# Design review: a nanobody against a DUF1016 N-terminal domain-containing protein

The target is a DUF1016 N-terminal domain-containing protein from Spirosomataceae.

Target sequence: MHLTSNQYPQILAELKVTIRQSRLKASLSANAQMLTLYWQIGKTIVEQQEAASWGARIIDPLASDLRKEFPNMQGLSPKNLKYMRQFATAYPDREFVQAALAQITWYHHHLGSFYSSS

Starting nanobody, numbered sequentially along the chain: QVQLVESGGGVVQAGGSLRLSCAASGSDLILHPVAWYRQAPGNVRRLVAAIQLMDISTNYEDSVRGRFTISRDNAENTVSLQMNSLKPEDTAIYYCNVLQFIPRSGTLEESWGQGTQVTVSS

The predicted pose of the binder on its target:
Amino acid sequence: MHLTSNQYPQILAELKVTIRQSRLKASLSANAQMLTLYWQIGKTIVEQQEAASWGARIIDPLASDLRKEFPNMQGLSPKNLKYMRQFATAYPDREFVQAALAQITWYHHHLGSFYSSS
Amino acid sequence: QVQLVESGGGVVQAGGSLRLSCAASGSDLILHPVAWYRQAPGNVRRLVAAIQLMDISTNYEDSVRGRFTISRDNAENTVSLQMNSLKPEDTAIYYCNVLQFIPRSGTLEESWGQGTQVTVSS
Repeated sequence: MHLTSNQYPQILAELKVTIRQSRLKASLSANAQMLTLYWQIGKTIVEQQEAASWGARIIDPLASDLRKEFPNMQGLSPKNLKYMRQFATAYPDREFVQAALAQITWYHHHLGSFYSSS
Repeated sequence: QVQLVESGGGVVQAGGSLRLSCAASGSDLILHPVAWYRQAPGNVRRLVAAIQLMDISTNYEDSVRGRFTISRDNAENTVSLQMNSLKPEDTAIYYCNVLQFIPRSGTLEESWGQGTQVTVSS
């Protein structure tokens, strides 16, 4: 191992890559609370439609009403509400959602940090 | 058990563009995080761009921000990487990655495509 000044540019380049990768991974993991909220919205839609409390065409007026109350919140389009319903259908229990999000977050934190030891 | 097929790689001059595509079977991609990784010769596979499940966010490694765009087409069940203003340092094998949580087993399964070569000549 050489600790001369000639190693500084390579060490700096490796630090820059590490910093960029760590920032990218951190930005991926910040989504868990919003994904849980999307699941809750989807679950409500699924439950009310299965109970026949809401009709098949509820998505458009629901999206309109939610956008009026939360005009600065992104993701409340009719298309996204349909995706939220699909999400809740695929993950019918909150415990499975929490487990999935925790494992996805863990994967992103550990992916690509070191390779040769694998 | 998602199966992935990448396409769209090739040889292009610096400044050019390529569009990579990742087609999936076995599950709807909207329900899963999808990412593009790349591996340059002599280097490890590194994360380039990612799109979160439910399209809640997209994220980019700093060196590709503003040049690359990841997007999902739910009707075709594909994720694409539009690569503009390509540079020689973008030369690599590009891999599609999908993370699928399996509720019954409680495990996270990763799926990778076979990779598609991108070569940017100066």

All structures and outcomes here come from computation, and none has been measured in an experiment.

## 1. L53R+F101L+L108Q

L53R+F101L+L108Q is predicted to be harmful relative to the starting design, which remains the incumbent. In that design, binder L53 in CDR2 rests on target L35 and F87. In CDR3, binder F101 covers target Y91, F96, A99, A100 and Q103, while binder L108 lies along target Q103, I104 and Y107. The candidate cannot be placed reliably on the target. Adding charge and polarity to largely nonpolar contacts is a plausible cause, although the substitutions cannot be judged separately.

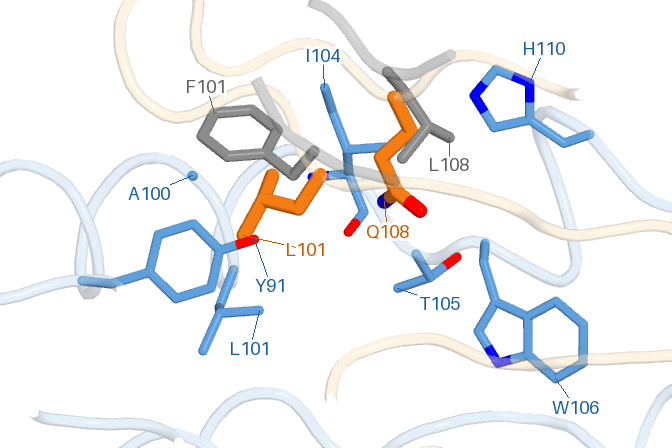
F101L and L108Q near target Y91, A100, I104 and W106, with old side chains in gray, new ones in orange and target residues in blue. Throughout, dashed lines are the polar contacts of just the one model drawn; a bond that most other predictions lack is treated as absent in the text.

## 2. L31W+L99V

The prediction for L31W+L99V is that it is harmful, so it is dropped. Binder L31 in CDR1 sits against target Q86 and F87, and binder L99 in CDR3 meets target Y107 and H108. Tryptophan may be too bulky for the first site, or valine too short for the second, but there is no dependable model of the new complex to decide between them.

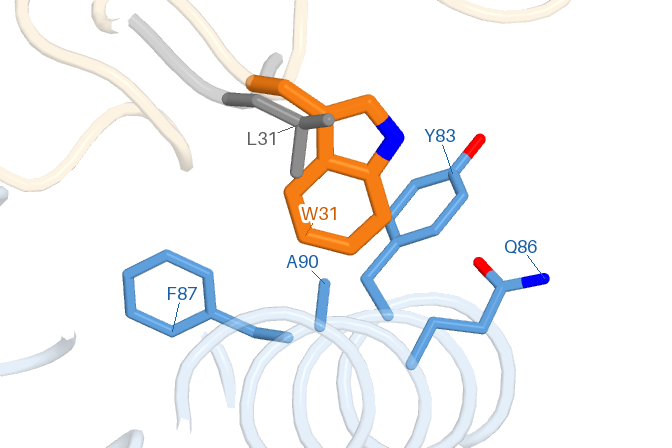
L31W beside target Y83, Q86, F87 and A90.

## 3. P33H+A50G+L53G+N59D

Together, P33H+A50G+L53G+N59D are predicted to be very harmful, and the incumbent stays. Before the change, binder P33 touches target I104, binder A50 and N59 share target L28, and N59 also hydrogen-bonds to target S27. The candidate's binding mode is uncertain. The glycines remove side-chain packing, including that on target L35 and F87, and may also loosen CDR2.

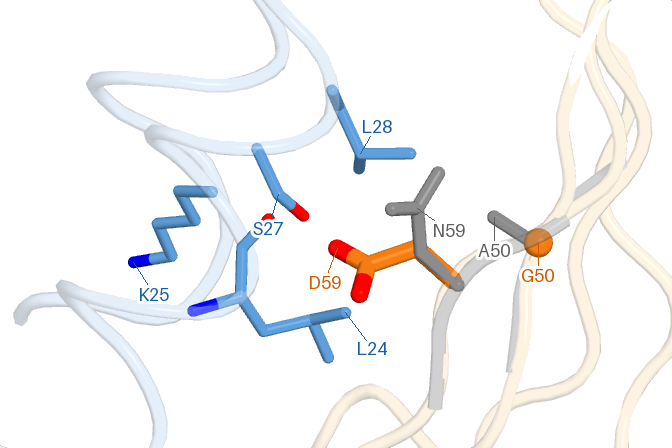
N59D and A50G, overlaid on the incumbent's pose, near target L24, K25, S27 and L28.

## 4. P33L+L99Q

P33L+L99Q is set aside as harmful in the prediction. It replaces the binder proline on target I104 with a larger, more flexible residue, and puts a polar amide where leucine meets target Y107 and H108. Crowding, or the cost of burying that amide, could explain the result, but the modelled placement is too uncertain to show either.

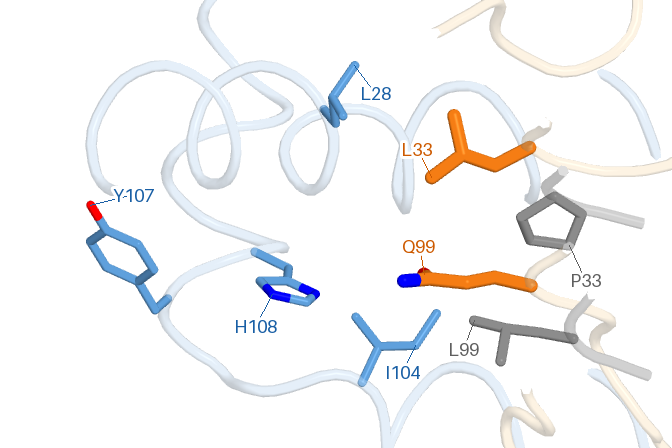
L99Q and P33L with target L28, I104, Y107 and H108.

## 5. L53D+N97I

A very harmful effect is predicted for L53D+N97I, leaving the starting design in place. Aspartate brings a charge to the hydrophobic patch at target L35 and F87, and isoleucine cannot reproduce the hydrogen bond from binder N97 to target Y107. No trustworthy pose emerges. Alongside candidates 1 and 3, this suggests that binder position 53 needs a nonpolar side chain, though it never changes alone.

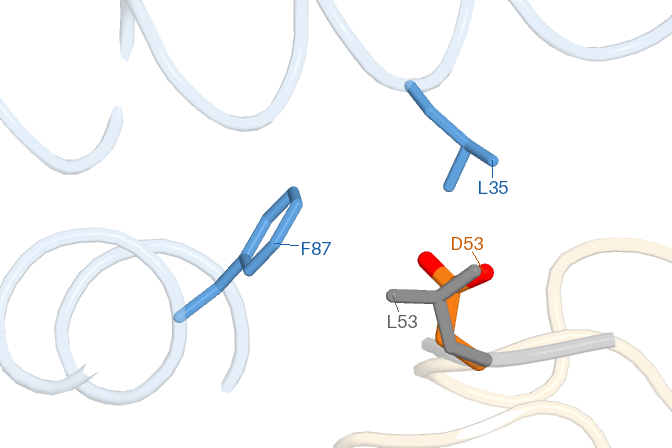
L53D, overlaid on the incumbent's pose, beside target L35 and F87.

## 6. M54L+S57G+F101P

M54L+S57G+F101P is predicted to be harmful and is not adopted. Binder L54 keeps methionine's contacts with target Y83 and F87, gaining target Y38 but giving up L35 and M84. Binder G57 loses serine's hydrogen bond to target N31, and binder P101 reaches only target Y91 and A100.

Elsewhere, hydrogen bonds to target S27 and Q103 disappear, as does the salt bridge from binder E61 to target R20. The cost may lie in these scattered losses taken together.

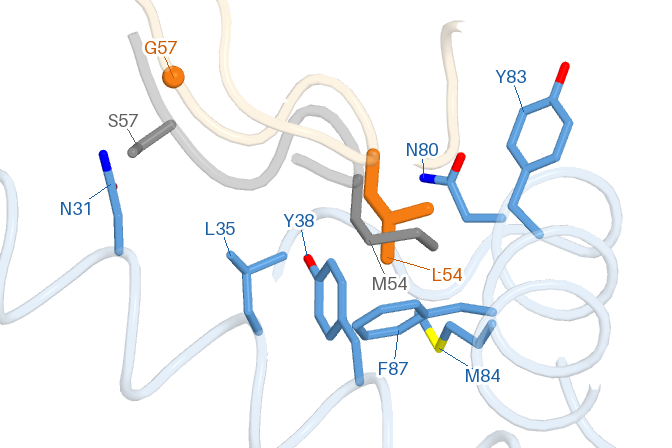
M54L and S57G among target N31, L35, Y38, Y83, M84 and F87.

## 7. I30L+L99F+T107S+L108H

I30L+L99F+T107S+L108H is predicted to be harmless but offers no gain, so the incumbent is unchanged. The nanobody shifts: binder L30 touches target Q86 as well as Y83, and binder F99 meets target Q103 and W106 instead of Y107 and H108. Binder S107 and H108 make no lasting contact, which gives up little at the first position but extensive packing at the second. New contacts, including binder P33 on target Y107, may offset the losses.

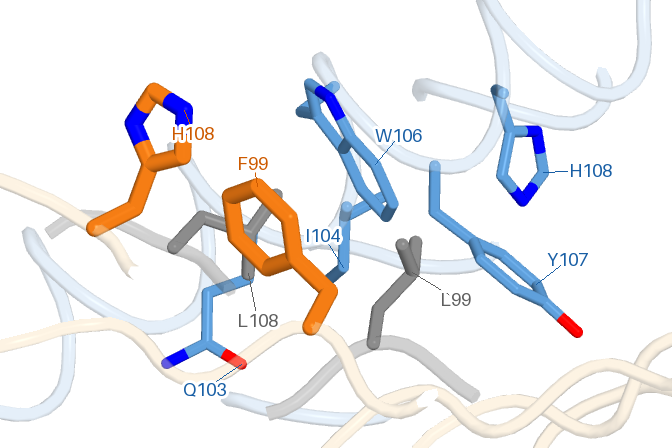
L99F and L108H with target Q103, I104, W106, Y107 and H108.

## 8. L31F+F101Y

The pair L31F+F101Y is predicted to be harmful and goes no further. Binder F31 keeps leucine's partners, target Q86 and F87. Binder Y101 holds target A99 and Q103 but loses Y91, F96 and A100, and the hydrogen bond from binder D28 to target Q86 also goes. The added hydroxyl may fit poorly in the CDR3 site, or the larger ring in CDR1 may disturb its neighbours.

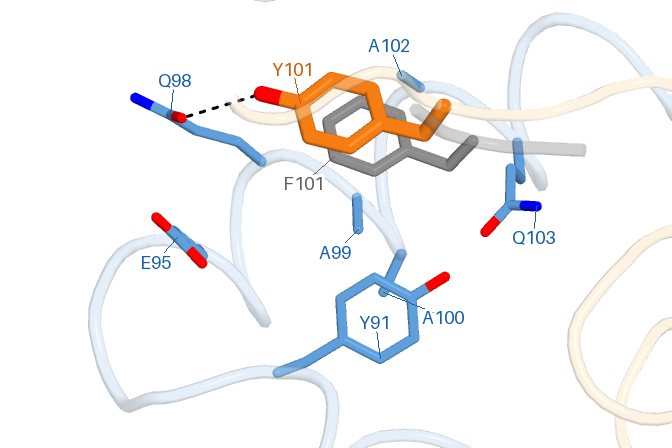
F101Y near target Y91, A99, A100 and Q103.

## 9. P33H+L53I+M54L

P33H+L53I+M54L is predicted to be very helpful and becomes the incumbent. Binder H33 retains proline's contact with target I104 and adds both packing and a hydrogen bond to target H108. Binder I53 stays on target L35 and F87, while binder L54 trades target M84 for Y38 and keeps L35, Y83 and F87. In the framework, binder L47 leaves target Q21 and L24 for target H108.

A reasonable inference is that histidine supplies a well-placed polar partner while CDR2 preserves its hydrophobic fit. No substitution can take sole credit: P33H and M54L also occur in candidates 3 and 6, respectively, so their company appears to matter.

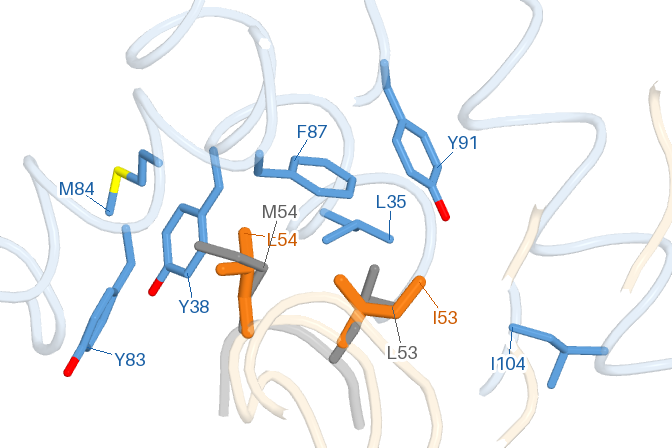
M54L and L53I among target L35, Y38, Y83, M84 and F87.

## 10. I30Y+N59I

Against the new incumbent, I30Y+N59I is predicted to be very harmful and is discarded. Binder Y30 stays on target Y83 and hydrogen-bonds to target Q86. Binder I59 reaches target L24, whereas N59 has no stable partner in this incumbent. However, the pose moves, binder D28 and L31 lose target Q86, and binder H33 loses its packing against target H108. The local gains seem to come at the expense of established contacts.

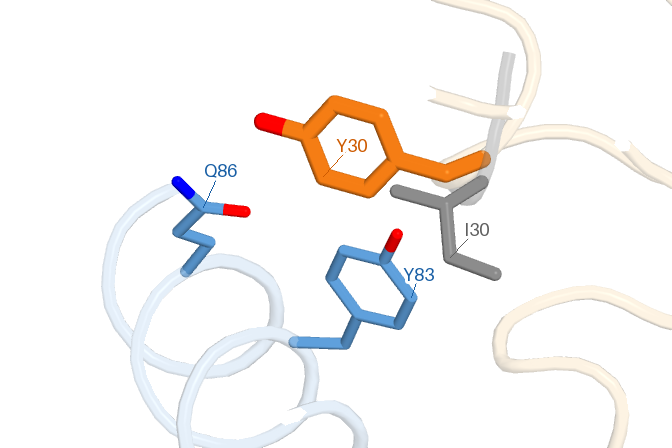
I30Y beside target Y83 and Q86.

## 11. I56V+I102V

A helpful effect is predicted for I56V+I102V, and both substitutions carry forward. Binder V56 keeps target M34, L35 and Y38 while releasing N31. Binder position 102 has no persistent contact before or after. The nanobody shifts, with its framework Y37 now packing against and hydrogen-bonding to target H108, and its R46 touching target V17. Trimming the side chains may allow better seating, but their separate contributions are unknown.

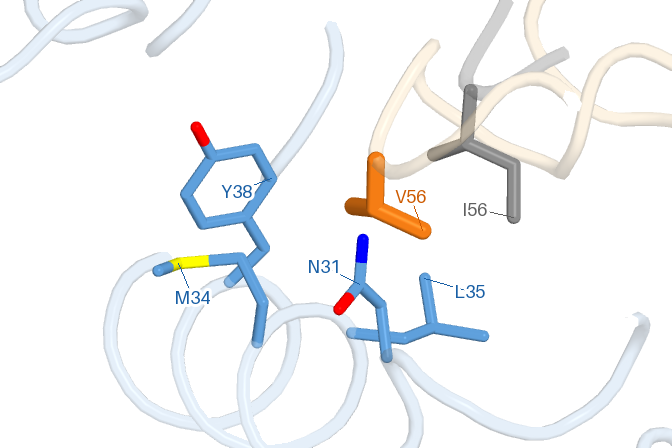
I56V with target N31, M34, L35 and Y38.

## 12. V56M+G106L

V56M+G106L is predicted to be very harmful, so candidate 11 remains the incumbent. Binder M56 keeps valine's packing and adds a backbone hydrogen bond to target N31. Binder L106 keeps the backbone bond to target Q103 and reaches target F96, while the framework gains contact with target L111. These contacts do not explain the result. One possibility is that CDR3 depends on a backbone shape that glycine adopts more easily.

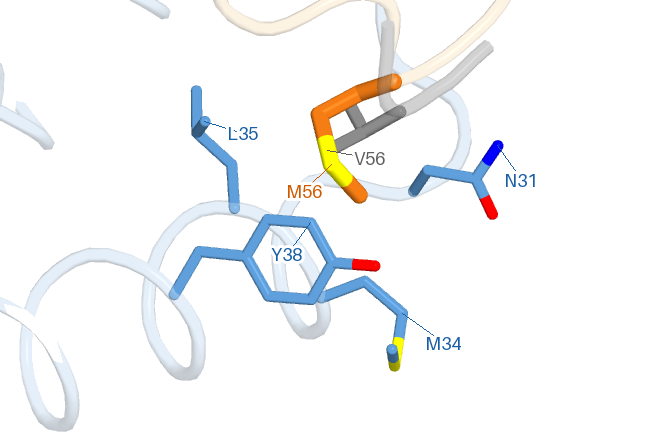
V56M against target N31, M34, L35 and Y38.

## 13. S57G+Q100E+F101P+R104K

The combination S57G+Q100E+F101P+R104K is predicted to be helpful and takes over as incumbent. Binder P101 covers less surface than phenylalanine, keeping target Y91 and A100, but its backbone now hydrogen-bonds to target Y91. Binder G57 only grazes target N31, where serine packs. Binder E100 and K104, at positions previously without stable contact, brush target Y91 and F96, respectively.

In the shifted pose, binder Q52 and N59 replace binder Y37 on target H108, and binder D62 forms a salt bridge with target R20. Proline may help set the shape of CDR3. Since S57G and F101P are also part of candidate 6, any benefit from them probably depends on the surrounding sequence.

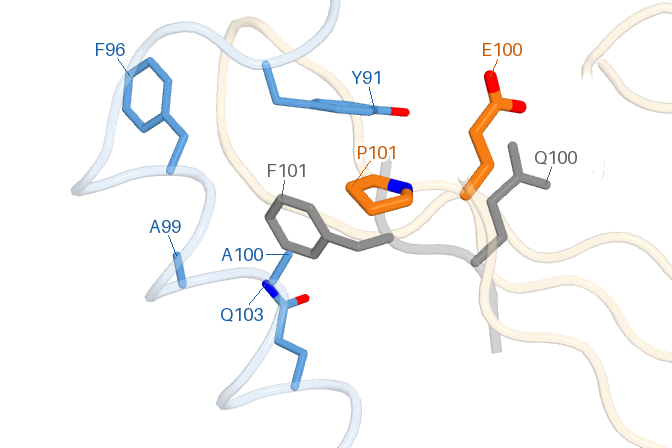
F101P and Q100E near target Y91, F96, A99, A100 and Q103.

## 14. I53L+L99V+P103K+G106I

For I53L+L99V+P103K+G106I, the predicted effect is very harmful, and nothing is retained. Binder L53 and V99 keep their predecessors' partners. Binder K103 stays on target Y91 and hydrogen-bonds to the backbone of target A90. Binder I106 gains target F96 and A99 but loses glycine's backbone-to-backbone hydrogen bond with target A100. Binder Q52 and N59 also release target H108. The new side-chain contacts may be poor compensation for a disturbed loop fit.

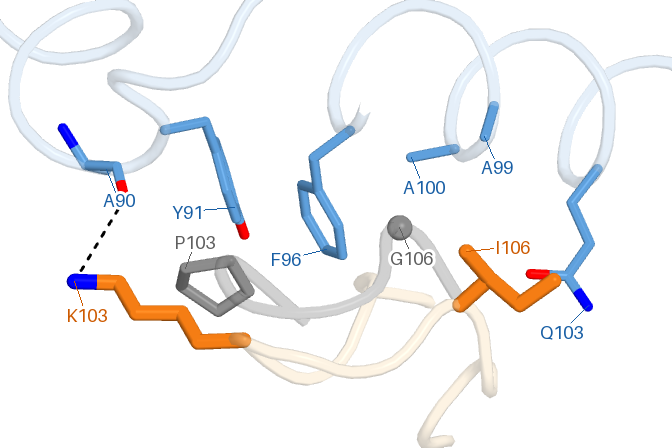
G106I and P103K with target A90, Y91, F96, A99, A100 and Q103.

## 15. H32N+S105R+G106R

H32N+S105R+G106R is predicted to be harmful, and the incumbent holds. Binder N32 and R105 lose what are only glancing contacts. Binder R106 forms a salt bridge with target D93, but glycine's backbone hydrogen bonds to target A100 and Q103 are gone and the pose shifts. An exposed charge pair competes with water, so it may be worth less than the close backbone approach it replaces.

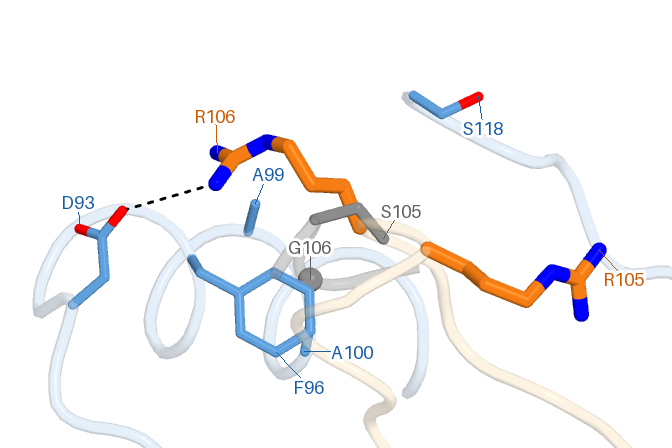
G106R and S105R near target D93, F96, A99 and A100.

## 16. E100S+P103Y

With E100S+P103Y, the prediction is again a harmful change, and neither substitution is kept. Binder S100 loses a faint contact with target Y91, and binder Y103 lies on target A90 and P92 instead of Y91. The hydrogen bonds from binder G106 to target A100 and from binder Q52 to target H108 both disappear. As in candidate 14, replacing binder P103 may alter the loop beyond the substituted position.

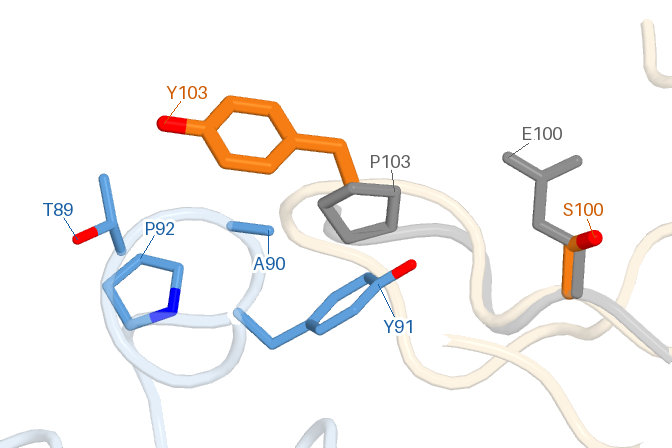
P103Y and E100S beside target T89, A90, Y91 and P92.

## 17. L31Y+S105L+L108M

L31Y+S105L+L108M is predicted to be very harmful and is rejected. Binder Y31 adds target Y83 and a hydrogen bond to target Q86, while binder D28 loses its own bond to that glutamine. Binder L105 finds no stable partner. Binder M108 gains a backbone bond to target Q103 but leaves target Y107, and the pose moves. Candidates 8 and 10 lose the same D28 bond, suggesting that aromatic residues at binder positions 30 and 31 disrupt this edge of the interface.

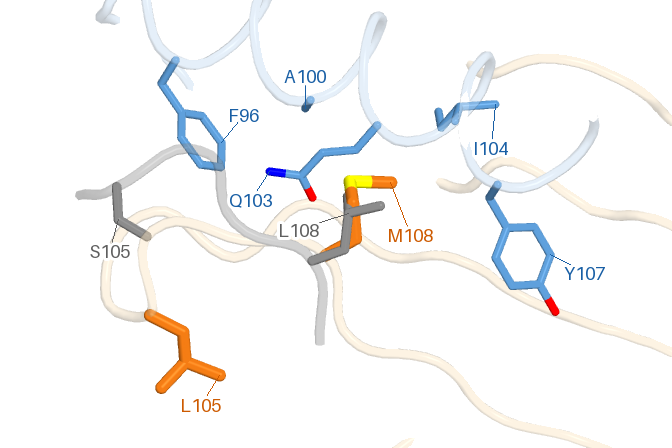
L108M and S105L with target F96, A100, Q103, I104 and Y107.

## 18. A50T+E100V

A50T+E100V is predicted to be harmless, leaving the design about level with the incumbent, which stays. Binder T50 rests against target H108, which alanine only grazes, and binder V100 remains marginal at target Y91. Binder Y37 and L47 engage target H108 as binder Q52 and N59 let go, and the salt bridge from binder D62 to target R20 is lost. This looks like an even exchange of contacts.

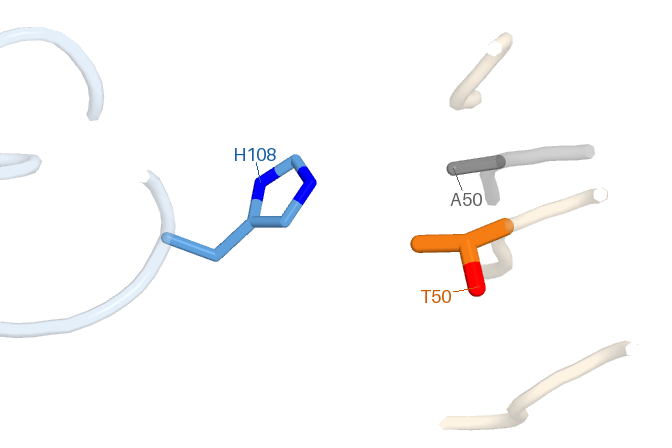
A50T beside target H108.

## 19. A50P+G57R+P101K

A50P+G57R+P101K is predicted to be very harmful and does not replace the incumbent. Binder A50 and G57 lie at the fringes of target H108 and N31, respectively, while binder P101 engages target Y91 and A100. The candidate has no reliable placement. Proline could distort the strand leading into CDR2, and the long, charged side chains may not fit where compact residues sit.

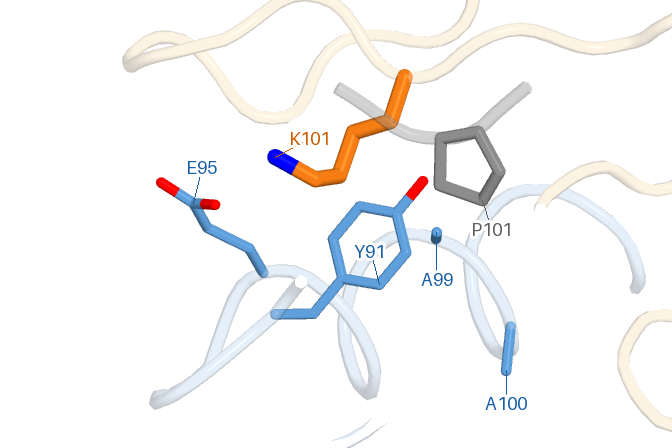
P101K near target Y91, E95, A99 and A100.

## The resulting design

Candidate 13 is the best design overall, predicted to be far better than the start and modelled with a confident interface. It carries P33H+L53I+M54L from candidate 9, I56V+I102V from candidate 11, and its own S57G+Q100E+F101P+R104K.

Final sequence: QVQLVESGGGVVQAGGSLRLSCAASGSDLILHHVAWYRQAPGNVRRLVAAIQILDVGTNYEDSVRGRFTISRDNAENTVSLQMNSLKPEDTAIYYCNVLEPVPKSGTLEESWGQGTQVTVSS

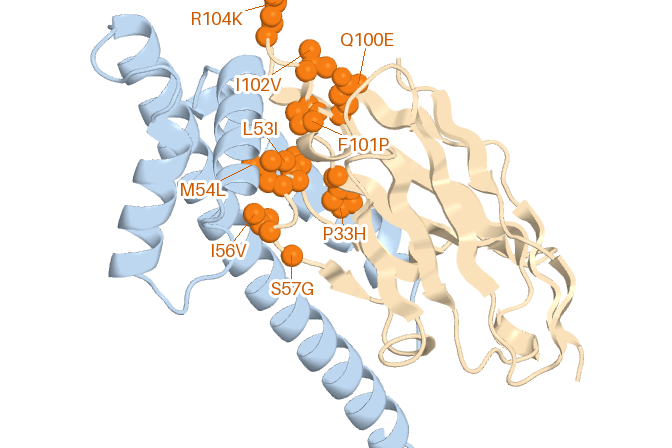
The final complex, with the target in pale blue, the binder in pale orange and side chains that differ from the start as orange spheres.

## What this target wants from a binder

The predictions favor an aliphatic CDR2 cluster, with binder I53, L54 and V56 covering target M34, L35, Y38, Y83, M84 and F87. Beside it, they favor keeping binder I30 and L31 on target Y83, Q86 and F87, with binder D28 hydrogen-bonded to target Q86.

Around target H108, the favored arrangement combines packing with polar partners. Binder H33 provides both and also touches target I104. Binder Q52 adds a hydrogen bond, although candidate 18 suggests that this one is replaceable.

In CDR3, the predictions favor binder P101 and P103 against target Y91, and binder G106 with its backbone bonded to target A100 and Q103. Binder L99 and L108 supply nonpolar packing on target Y107, with L108 also covering target A100, Q103 and I104.

They disfavor candidates with charge or glycine at binder position 53, aromatic residues at 30 or 31, a bulky residue at 106, or a replacement for P103. Added contacts often accompany a poorer prediction, so each needs weighing against what is lost elsewhere. Because every candidate combines substitutions, these preferences are inferences that apply most safely to the final sequence and its modelled pose.